Engineer: The target is single-stranded DNA-binding protein from Alphaproteobacteria.

Target sequence: MIDNATFQIIGRIGNINTSDKVTRISLATDRPVKGEQDNWTTKTNWLSVTVFNEALRKRLKNSKVGKKGNKLIVQGSLQENNYEKNGETIYTTNLVAQDFDVIAFTSDSK

Starting minibinder: SEEDRIERLTLFFMTLVDPAGDEALRDAFFELMDEADDYTAEELYEKMLEALGEDNPYYEALKKFFEES

Structure prediction before any mutation:
């Protein structure tokens, strides 16, 4: 099959919610933006990633891995999950992880 | 597949709890998912309806979503 709807995100863990069946990771990605008067600022994009794979969820339960501030690289698939509400179609795109790695660990407070 | 139906229901509910910022609903959802090993897709759906409550504006959307899946 040559169909492909995938993503890759490099970002820092903001929030993580875990359970026996699913884990959700909120990832922060920063990009520079030119502000007013040629000042450069940072805009943070928050992206929710869903993890169903059991091996990945177990790794994320390790407090050194699934820790706020850690920088992850996440690879996965884009999945539409549209629904109807009040006669309108609400279009959604979900990020479902297929793999990740920790590329930088956050420092513990001193 | 039963696995696919469960995953689609899970993604739908997470869409509801993320944008709304409803902390209590999010906590209830993840507690439910800790218990979901024994659930079929229909059982999970029924538990999700209970967690939303009939007065929740997404109650009917969940029902329609399940009927279409």
């Amino acid at each position: 099959m040559i169909d492909n709807a995938t993503f890759q995100i490099i970002g820092r863990i903001g929030n993580i919610n875990t359970s026996d069946k699913v884990t959700r990771i909120s990832l922060a990605t920063d990009r520079p933006v030119k502000g007013e008067q040629d000042n450069w600022t940072t805009k943070t994009n928050w992206l929710s990633v869903t993890v169903f794979n059991e091996a990945l969820r177990k790794r994320l339960k390790n407090s050194k891995v699934g820790k706020k501030g850690n920088k992850l690289i996440v690879q996965g698939s884009l999945q539409e999950n549209n629904y109807e509400k009040n006669g309108e179609t609400i279009y959604t795109t979900n990020l479902v992880a297929q793999d990740f790695d920790v590329i930088a660990f956050t420092s513990d407070s001193k | 597949s039963e696995e696919d139906r469960i995953e689609r229901l899970t993604l739908f509910f997470m869409t509801l709890v993320d944008p709304a910022g409803d902390e209590a609903l999010r906590d209830a959802f993840f507690e439910l998912m800790d218990e979901a090993d024994d659930y079929t897709a229909e059982e999970l759906y029924e538990k999700m309806l209970e967690a939303l409550g009939e007065d929740n504006p997404y109650y009917e959307a969940l029902k329609k979503f399940f009927e279409e899946s």

Analyst: All structures and outcomes here are model predictions, not laboratory measurements.

Engineer: The first design combines L11I and D34E. The binder's Leu11, on helix 1, rests against target Thr50, Phe52, Asn94 and Val96. Its Asp34, on helix 2, touches target Ser19 and hydrogen-bonds to the backbone of Asp20, despite their like charges. What happens?

Analyst: It is predicted to bind far worse, so the starting design remains the current lead. No reliable binding position emerges. Isoleucine branches nearer the backbone and glutamate is longer than aspartate, so either might spoil the fit.

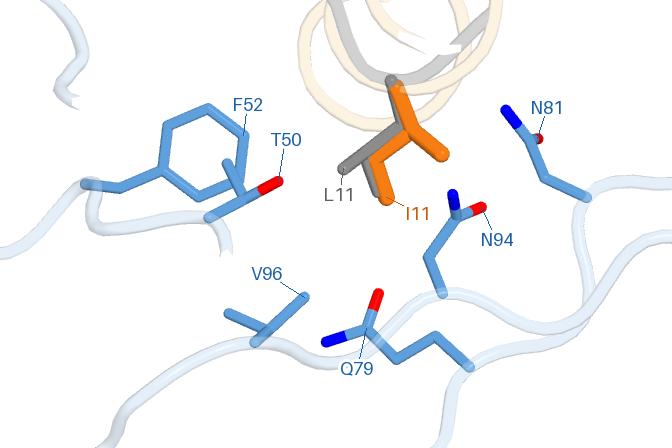
L11I laid onto the earlier pose, with the old side chain gray, the new one orange, and target residues including Thr50, Phe52, Asn94 and Val96 blue. Throughout, dashed lines are the polar contacts of just the one model drawn; the text goes by what most predictions agree on, which may be fewer bonds.

Engineer: What about L16F? Binder Leu16, on helix 1, only grazes target Tyr83.

Analyst: That change is predicted to be highly damaging. The binder can't be placed with confidence, so there are no contacts to explain it. Perhaps the rigid ring crowds the binder's own helices.

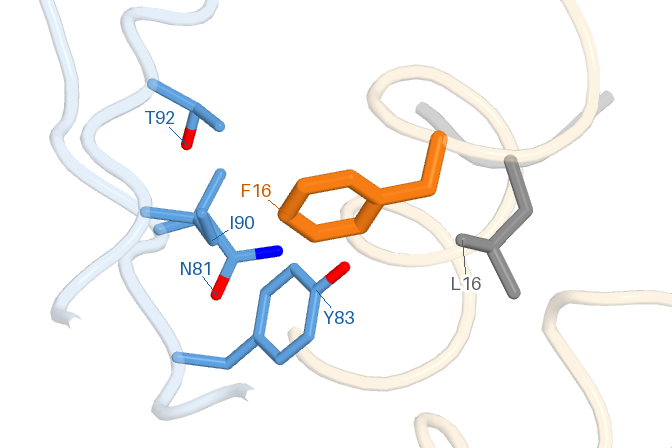
L16F with target Asn81, Tyr83, Ile90 and Thr92.

Engineer: And F30W, on helix 2, where the binder's Phe30 lies against target Asn17?

Analyst: This design is predicted to bind better and becomes the current lead. Trp30 keeps target Asn17 and also reaches Thr18, Ser19, Val22 and Arg24. Its larger ring spans both strand and loop residues, which probably outweighs the loss of a hydrogen bond between binder Asp18 and target Ser48.

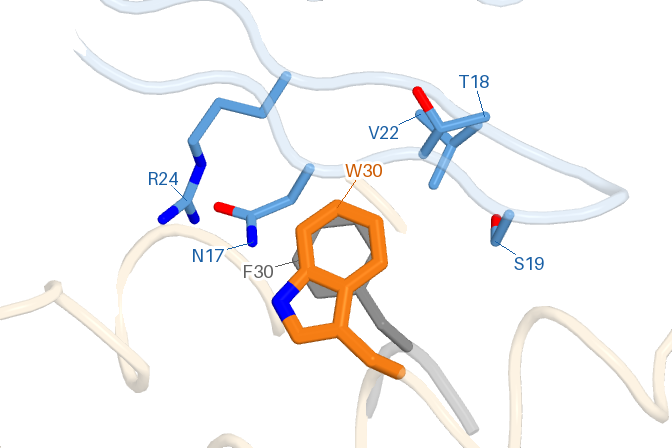
F30W with target Asn17, Thr18, Ser19, Val22 and Arg24.

Engineer: Next come R8Y and A61N. In the current lead, Arg8 on helix 1 forms a salt bridge with target Glu80 and hydrogen-bonds to that residue's backbone and to Asn81. Binder Ala61, on helix 4, skims target Tyr83, Glu84 and Lys85.

Analyst: Together they are predicted to weaken binding greatly. Tyr8 leans on target Asn81 without arginine's polar bonds, while Asn61 hydrogen-bonds to the backbone of target Glu84. The binder gains contacts at Thr15 and Leu16 but loses others at Lys64 and Phe65. Losing the arginine's bonds is a plausible cause, though the pair doesn't isolate it.

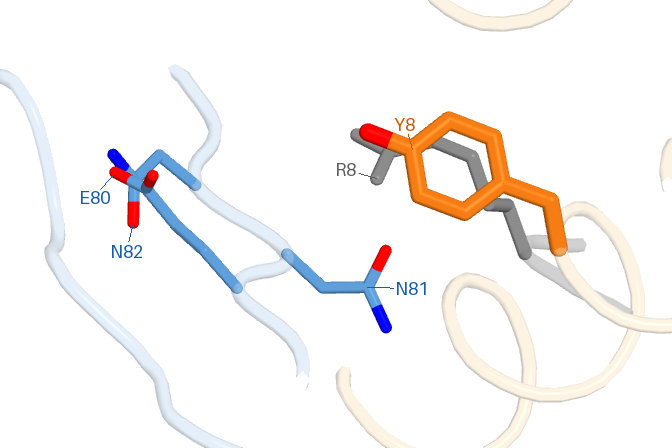
R8Y with target Glu80, Asn81 and Asn82.

Engineer: How do Y58H and A61G fare? On helix 4, binder Tyr58 sits against target Tyr83 and Lys85, the stretch that Ala61 brushes.

Analyst: The pair is predicted to be strongly deleterious. His58 keeps both partners, Gly61 just reaches target Glu84, and binder Arg8 loses a hydrogen bond to target Asn81. The smaller ring may bury less surface, or glycine's flexibility may loosen the helix.

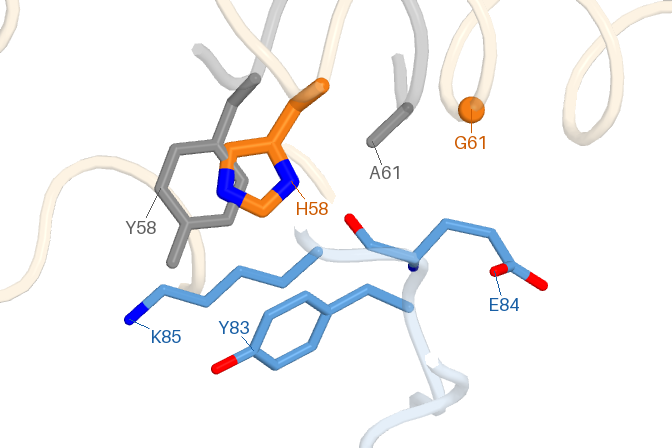
Y58H and A61G with target Tyr83, Glu84 and Lys85.

Engineer: What does V17Y do? Binder Val17, on helix 1, has only a glancing contact with target Arg24.

Analyst: It is predicted to weaken binding. Despite its size, Tyr17 makes the same faint contact, and binder Met14 comes away from target Val22. These small shifts don't clearly explain the result.

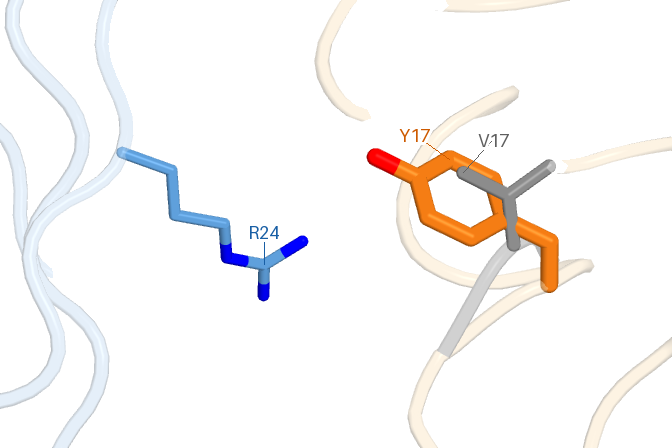
V17Y with target Arg24.

Engineer: Consider L11V. In the current lead, Leu11 nestles against target Thr50, Phe52 and Asn94.

Analyst: The design is predicted to bind much worse. Val11 retains target Phe52 and Asn94 and picks up Asn81, but loses Thr50. Valine, like isoleucine, branches next to the backbone and suits a helix less well than leucine. I infer that these target strands need leucine's shape as well as its hydrophobicity.

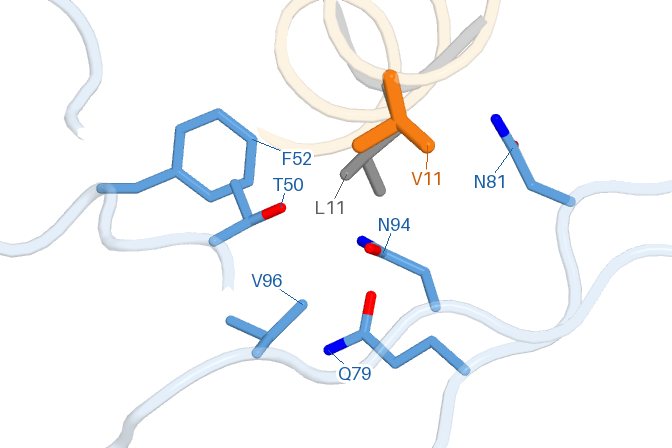
L11V with target residues including Thr50, Phe52, Asn81 and Asn94.

Engineer: What about M33A with D38K? Binder Met33, on helix 2, lies against target Lys21 and Val22. Asp38, in a binder loop, has no consistent partner on the target.

Analyst: Those changes are predicted to be severely damaging, and no dependable complex emerges. Alanine probably leaves a gap where methionine covers the nonpolar parts of the target loop, but the charge reversal at position 38 could also contribute.

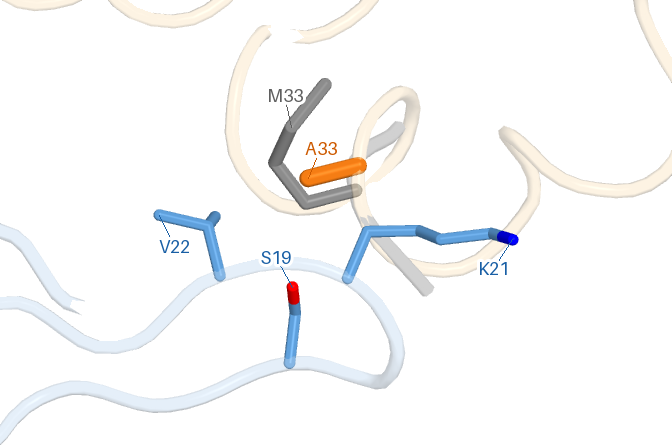
M33A with target Ser19, Lys21 and Val22.

Engineer: Now D37E and F65Y. The binder's loop residue Asp37 grazes target Lys21, and its Phe65, on helix 4, contacts target Asn81 and Tyr83.

Analyst: This combination is predicted to be neutral, so the current lead stays. Glu37 still only grazes the lysine. Tyr65 keeps target Tyr83 and hydrogen-bonds to Asn81, while binder Arg8 loses its bonds to that asparagine. The gain and loss may roughly cancel.

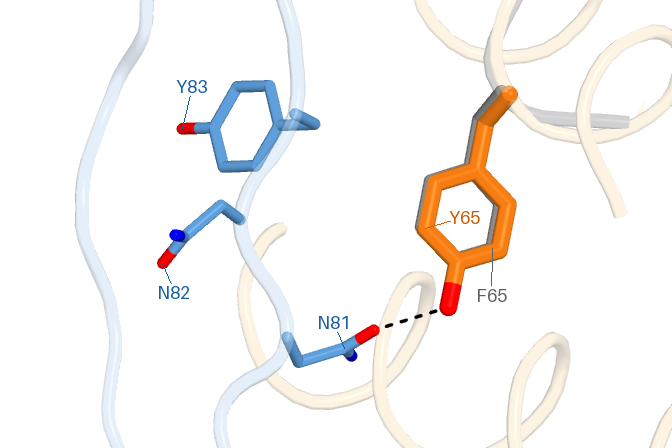
F65Y with target Asn81, Asn82 and Tyr83.

Engineer: And T10I with D37N? Binder Thr10, on helix 1, meets target Val22 and Phe52, while Asp37 has that light contact with target Lys21.

Analyst: The pair is predicted to strengthen binding, and both changes join F30W in the current lead. Each new residue keeps its predecessor's partners. Isoleucine replaces a polar hydroxyl with hydrocarbon, which plausibly suits valine and phenylalanine, but Asn37 also removes a charge, so neither gets sole credit. Binder Met14 loses target Val22 here too, suggesting that contact is dispensable.

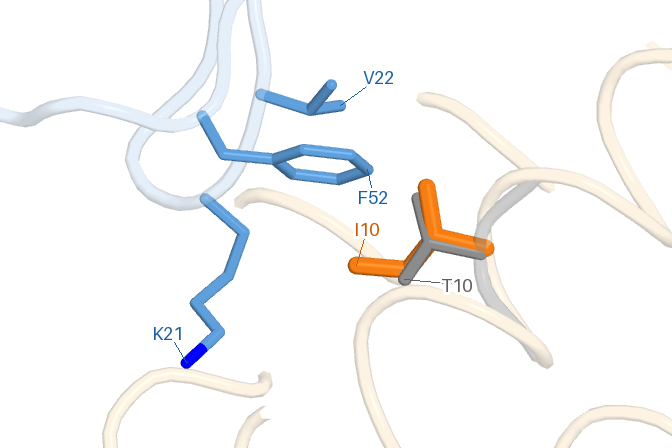
T10I with target Lys21, Val22 and Phe52.

Engineer: How about I6L and R8Q, both on helix 1? Binder Ile6 brushes target Lys21, and Arg8 now hydrogen-bonds to target Asn81 through its backbone and side chain.

Analyst: This design is predicted to bind far worse. Leu6 stays peripheral, while Gln8 bonds to target Gln79 instead of Asn81. Helix 1 gains some contacts, but binder Met33, Ala61 and Lys64 lose others. The shorter, uncharged glutamine may seat the binder differently, although I6L could share the blame.

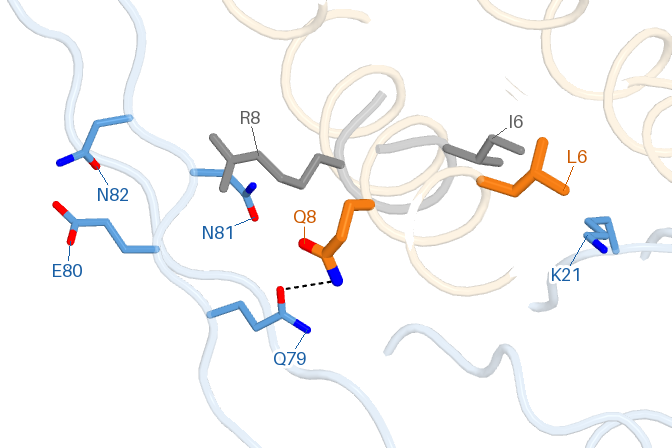
R8Q and I6L with target residues including Lys21, Gln79 and Asn81.

Engineer: Take M14E and W30L. Binder Met14, on helix 1, touches target Arg24 and Thr50, and its Trp30 covers target Asn17, Thr18, Ser19, Val22 and Arg24.

Analyst: They are predicted to weaken binding sharply, leaving no trustworthy bound arrangement. Glutamate might look like a partner for the arginine, but burying a charge costs favorable interactions with water. Leucine also offers much less surface than tryptophan. Either could be responsible.

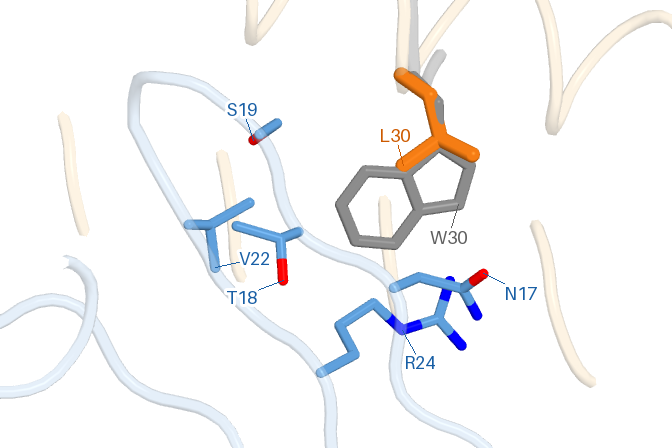
W30L with target Asn17, Thr18, Ser19, Val22 and Arg24.

Engineer: What does R8Y do alone, replacing the binder arginine that hydrogen-bonds to target Asn81?

Analyst: By itself, it is predicted to be highly deleterious. Tyr8 only skims target Gln79 and Asn81. Binder Lys64 gains a salt bridge to target Glu84, but binder Ala61 and Phe65 lose contacts. Every replacement at position 8 so far drops the bonds to Asn81, which suggests that arginine's reach and hydrogen bonding help anchor this side.

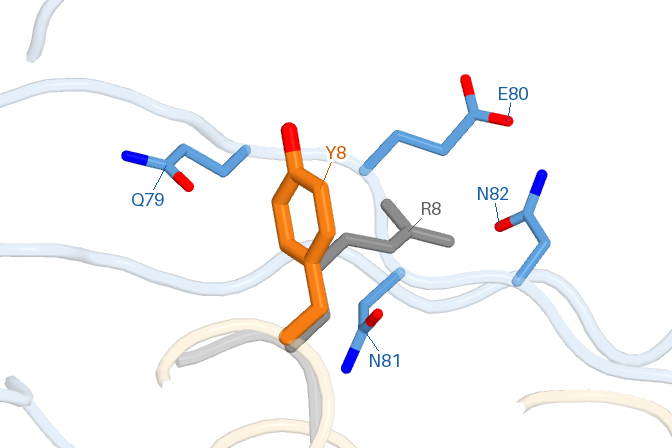
R8Y with target Gln79, Glu80, Asn81 and Asn82.

Engineer: Next are E7I and M14I, on helix 1. Binder Glu7 lies along target Phe52, and Met14 against target Arg24 and Thr50.

Analyst: These are predicted to be tolerated, with no clear gain, so neither is carried forward. Ile7 keeps the phenylalanine, and Ile14 keeps the arginine but loses the threonine. Nonpolar contact may be enough at both positions, although opposing effects could be cancelling.

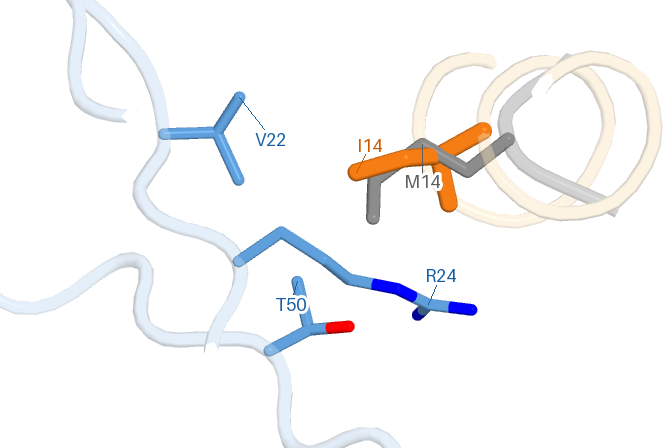
M14I with target Val22, Arg24 and Thr50.

Engineer: What of A36K with A61L? Ala36, in a binder loop, just reaches target Lys21, and binder Ala61 now rests on target Lys85.

Analyst: The design is predicted to bind about as well as the current lead, which stays. Leu61 adds target Tyr83, and Lys36 brushes target Asp20 and Lys21. The binder's backbone gains hydrogen bonds to that target loop, but its Trp30 loses target Thr18 and its Tyr58 loses target Tyr83. It looks like an even exchange.

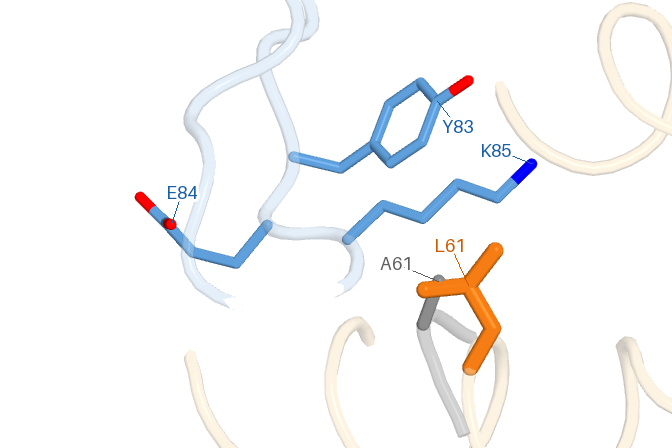
A61L with target Tyr83, Glu84 and Lys85.

Engineer: And D34G? Binder Asp34 touches target Ser19 and hydrogen-bonds to the backbone of Asp20, close to that residue's negative charge.

Analyst: The change is predicted to be deleterious. Gly34 makes only faint contact with either residue. Removing the repulsion apparently doesn't repay the lost hydrogen bond and packing, and glycine may also destabilize helix 2.

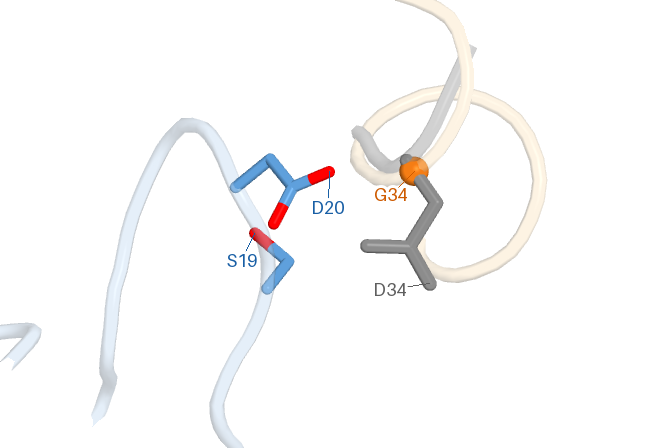
D34G with target Ser19 and Asp20.

Engineer: How does K64P fare? Binder Lys64, on helix 4, leans against target Glu84.

Analyst: This one is predicted to bind worse. Pro64 has no lasting target contact. The binder's loop gains contacts, but its Ala61 loses target Lys85 and its Arg8 loses a bond to target Asn81. Proline lacks the backbone hydrogen a helix relies on, so it may distort helix 4.

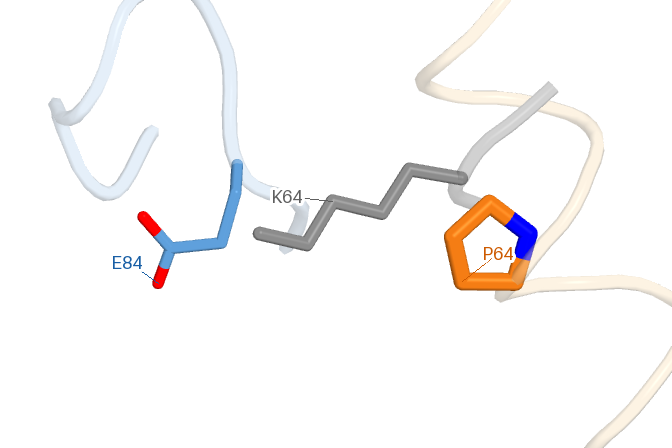
K64P with target Glu84.

Engineer: What about M14N and V17E, on helix 1? Binder Met14 contacts target Arg24 and Thr50, while Val17 has no regular target partner in the current lead.

Analyst: The pair is predicted to be very damaging, and the binder's placement becomes uncertain. Both designs with a polar residue at position 14 fare badly, whereas the one with isoleucine holds up. That suggests a need for hydrophobicity, though each carries a second change.

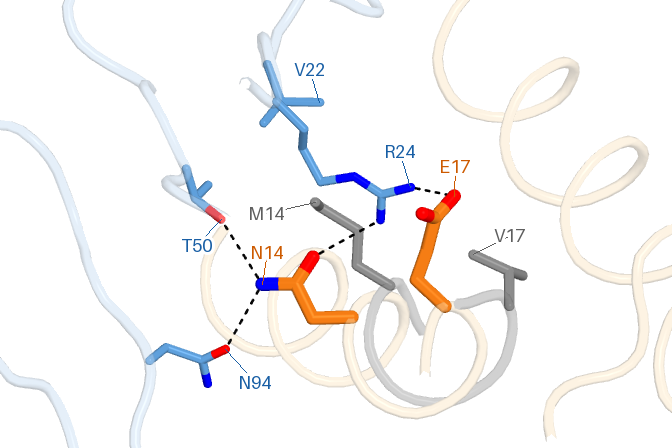
M14N and V17E with target Val22, Arg24, Thr50 and Asn94.

Engineer: Which design comes out best overall?

Analyst: The one carrying T10I, F30W and D37N. It is predicted to bind far better than the start, with a confidently modelled interface.

Its sequence: SEEDRIERLILFFMTLVDPAGDEALRDAFWELMDEANDYTAEELYEKMLEALGEDNPYYEALKKFFEES

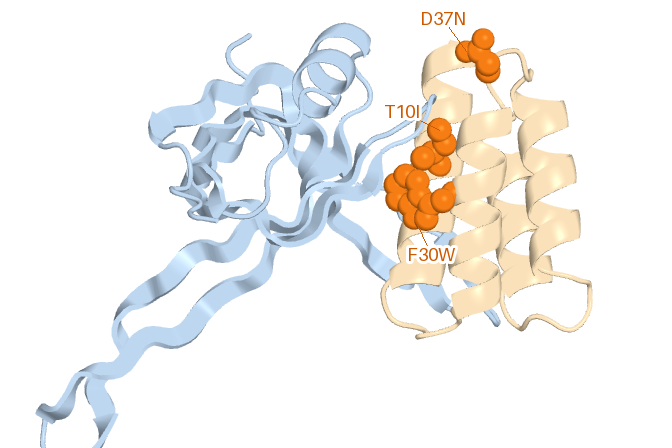
The whole final complex, with the target pale blue, the binder pale orange, and the side chains from T10I, F30W and D37N as orange spheres.

Engineer: So what does this target want from a binder?

Analyst: The predictions favor a hydrophobic face on helix 1 against target Val22, Thr50, Phe52, Asn94 and Val96. That means leucine at binder position 11 and, judging only from paired changes, isoleucine at 10 and methionine or isoleucine at 14. Beside that face, they favor binder Arg8 hydrogen-bonding to target Asn81.

On helix 2, the clearest predicted gain is a broad tryptophan ring at position 30, reaching from target Asn17 to Arg24. Binder Asp34 and probably Met33 are worth keeping against the adjoining target loop. On helix 4, the best design holds aromatic Tyr58 and Phe65 against target Tyr83, with binder Lys64 beside target Glu84.

The predictions argue against tyrosine at binder positions 8 or 17, valine at 11, phenylalanine at 16, and glycine or proline at the helical contact sites tried. With less certainty, they also disfavor polar residues at 14 and smaller side chains at 30, 33 or 58.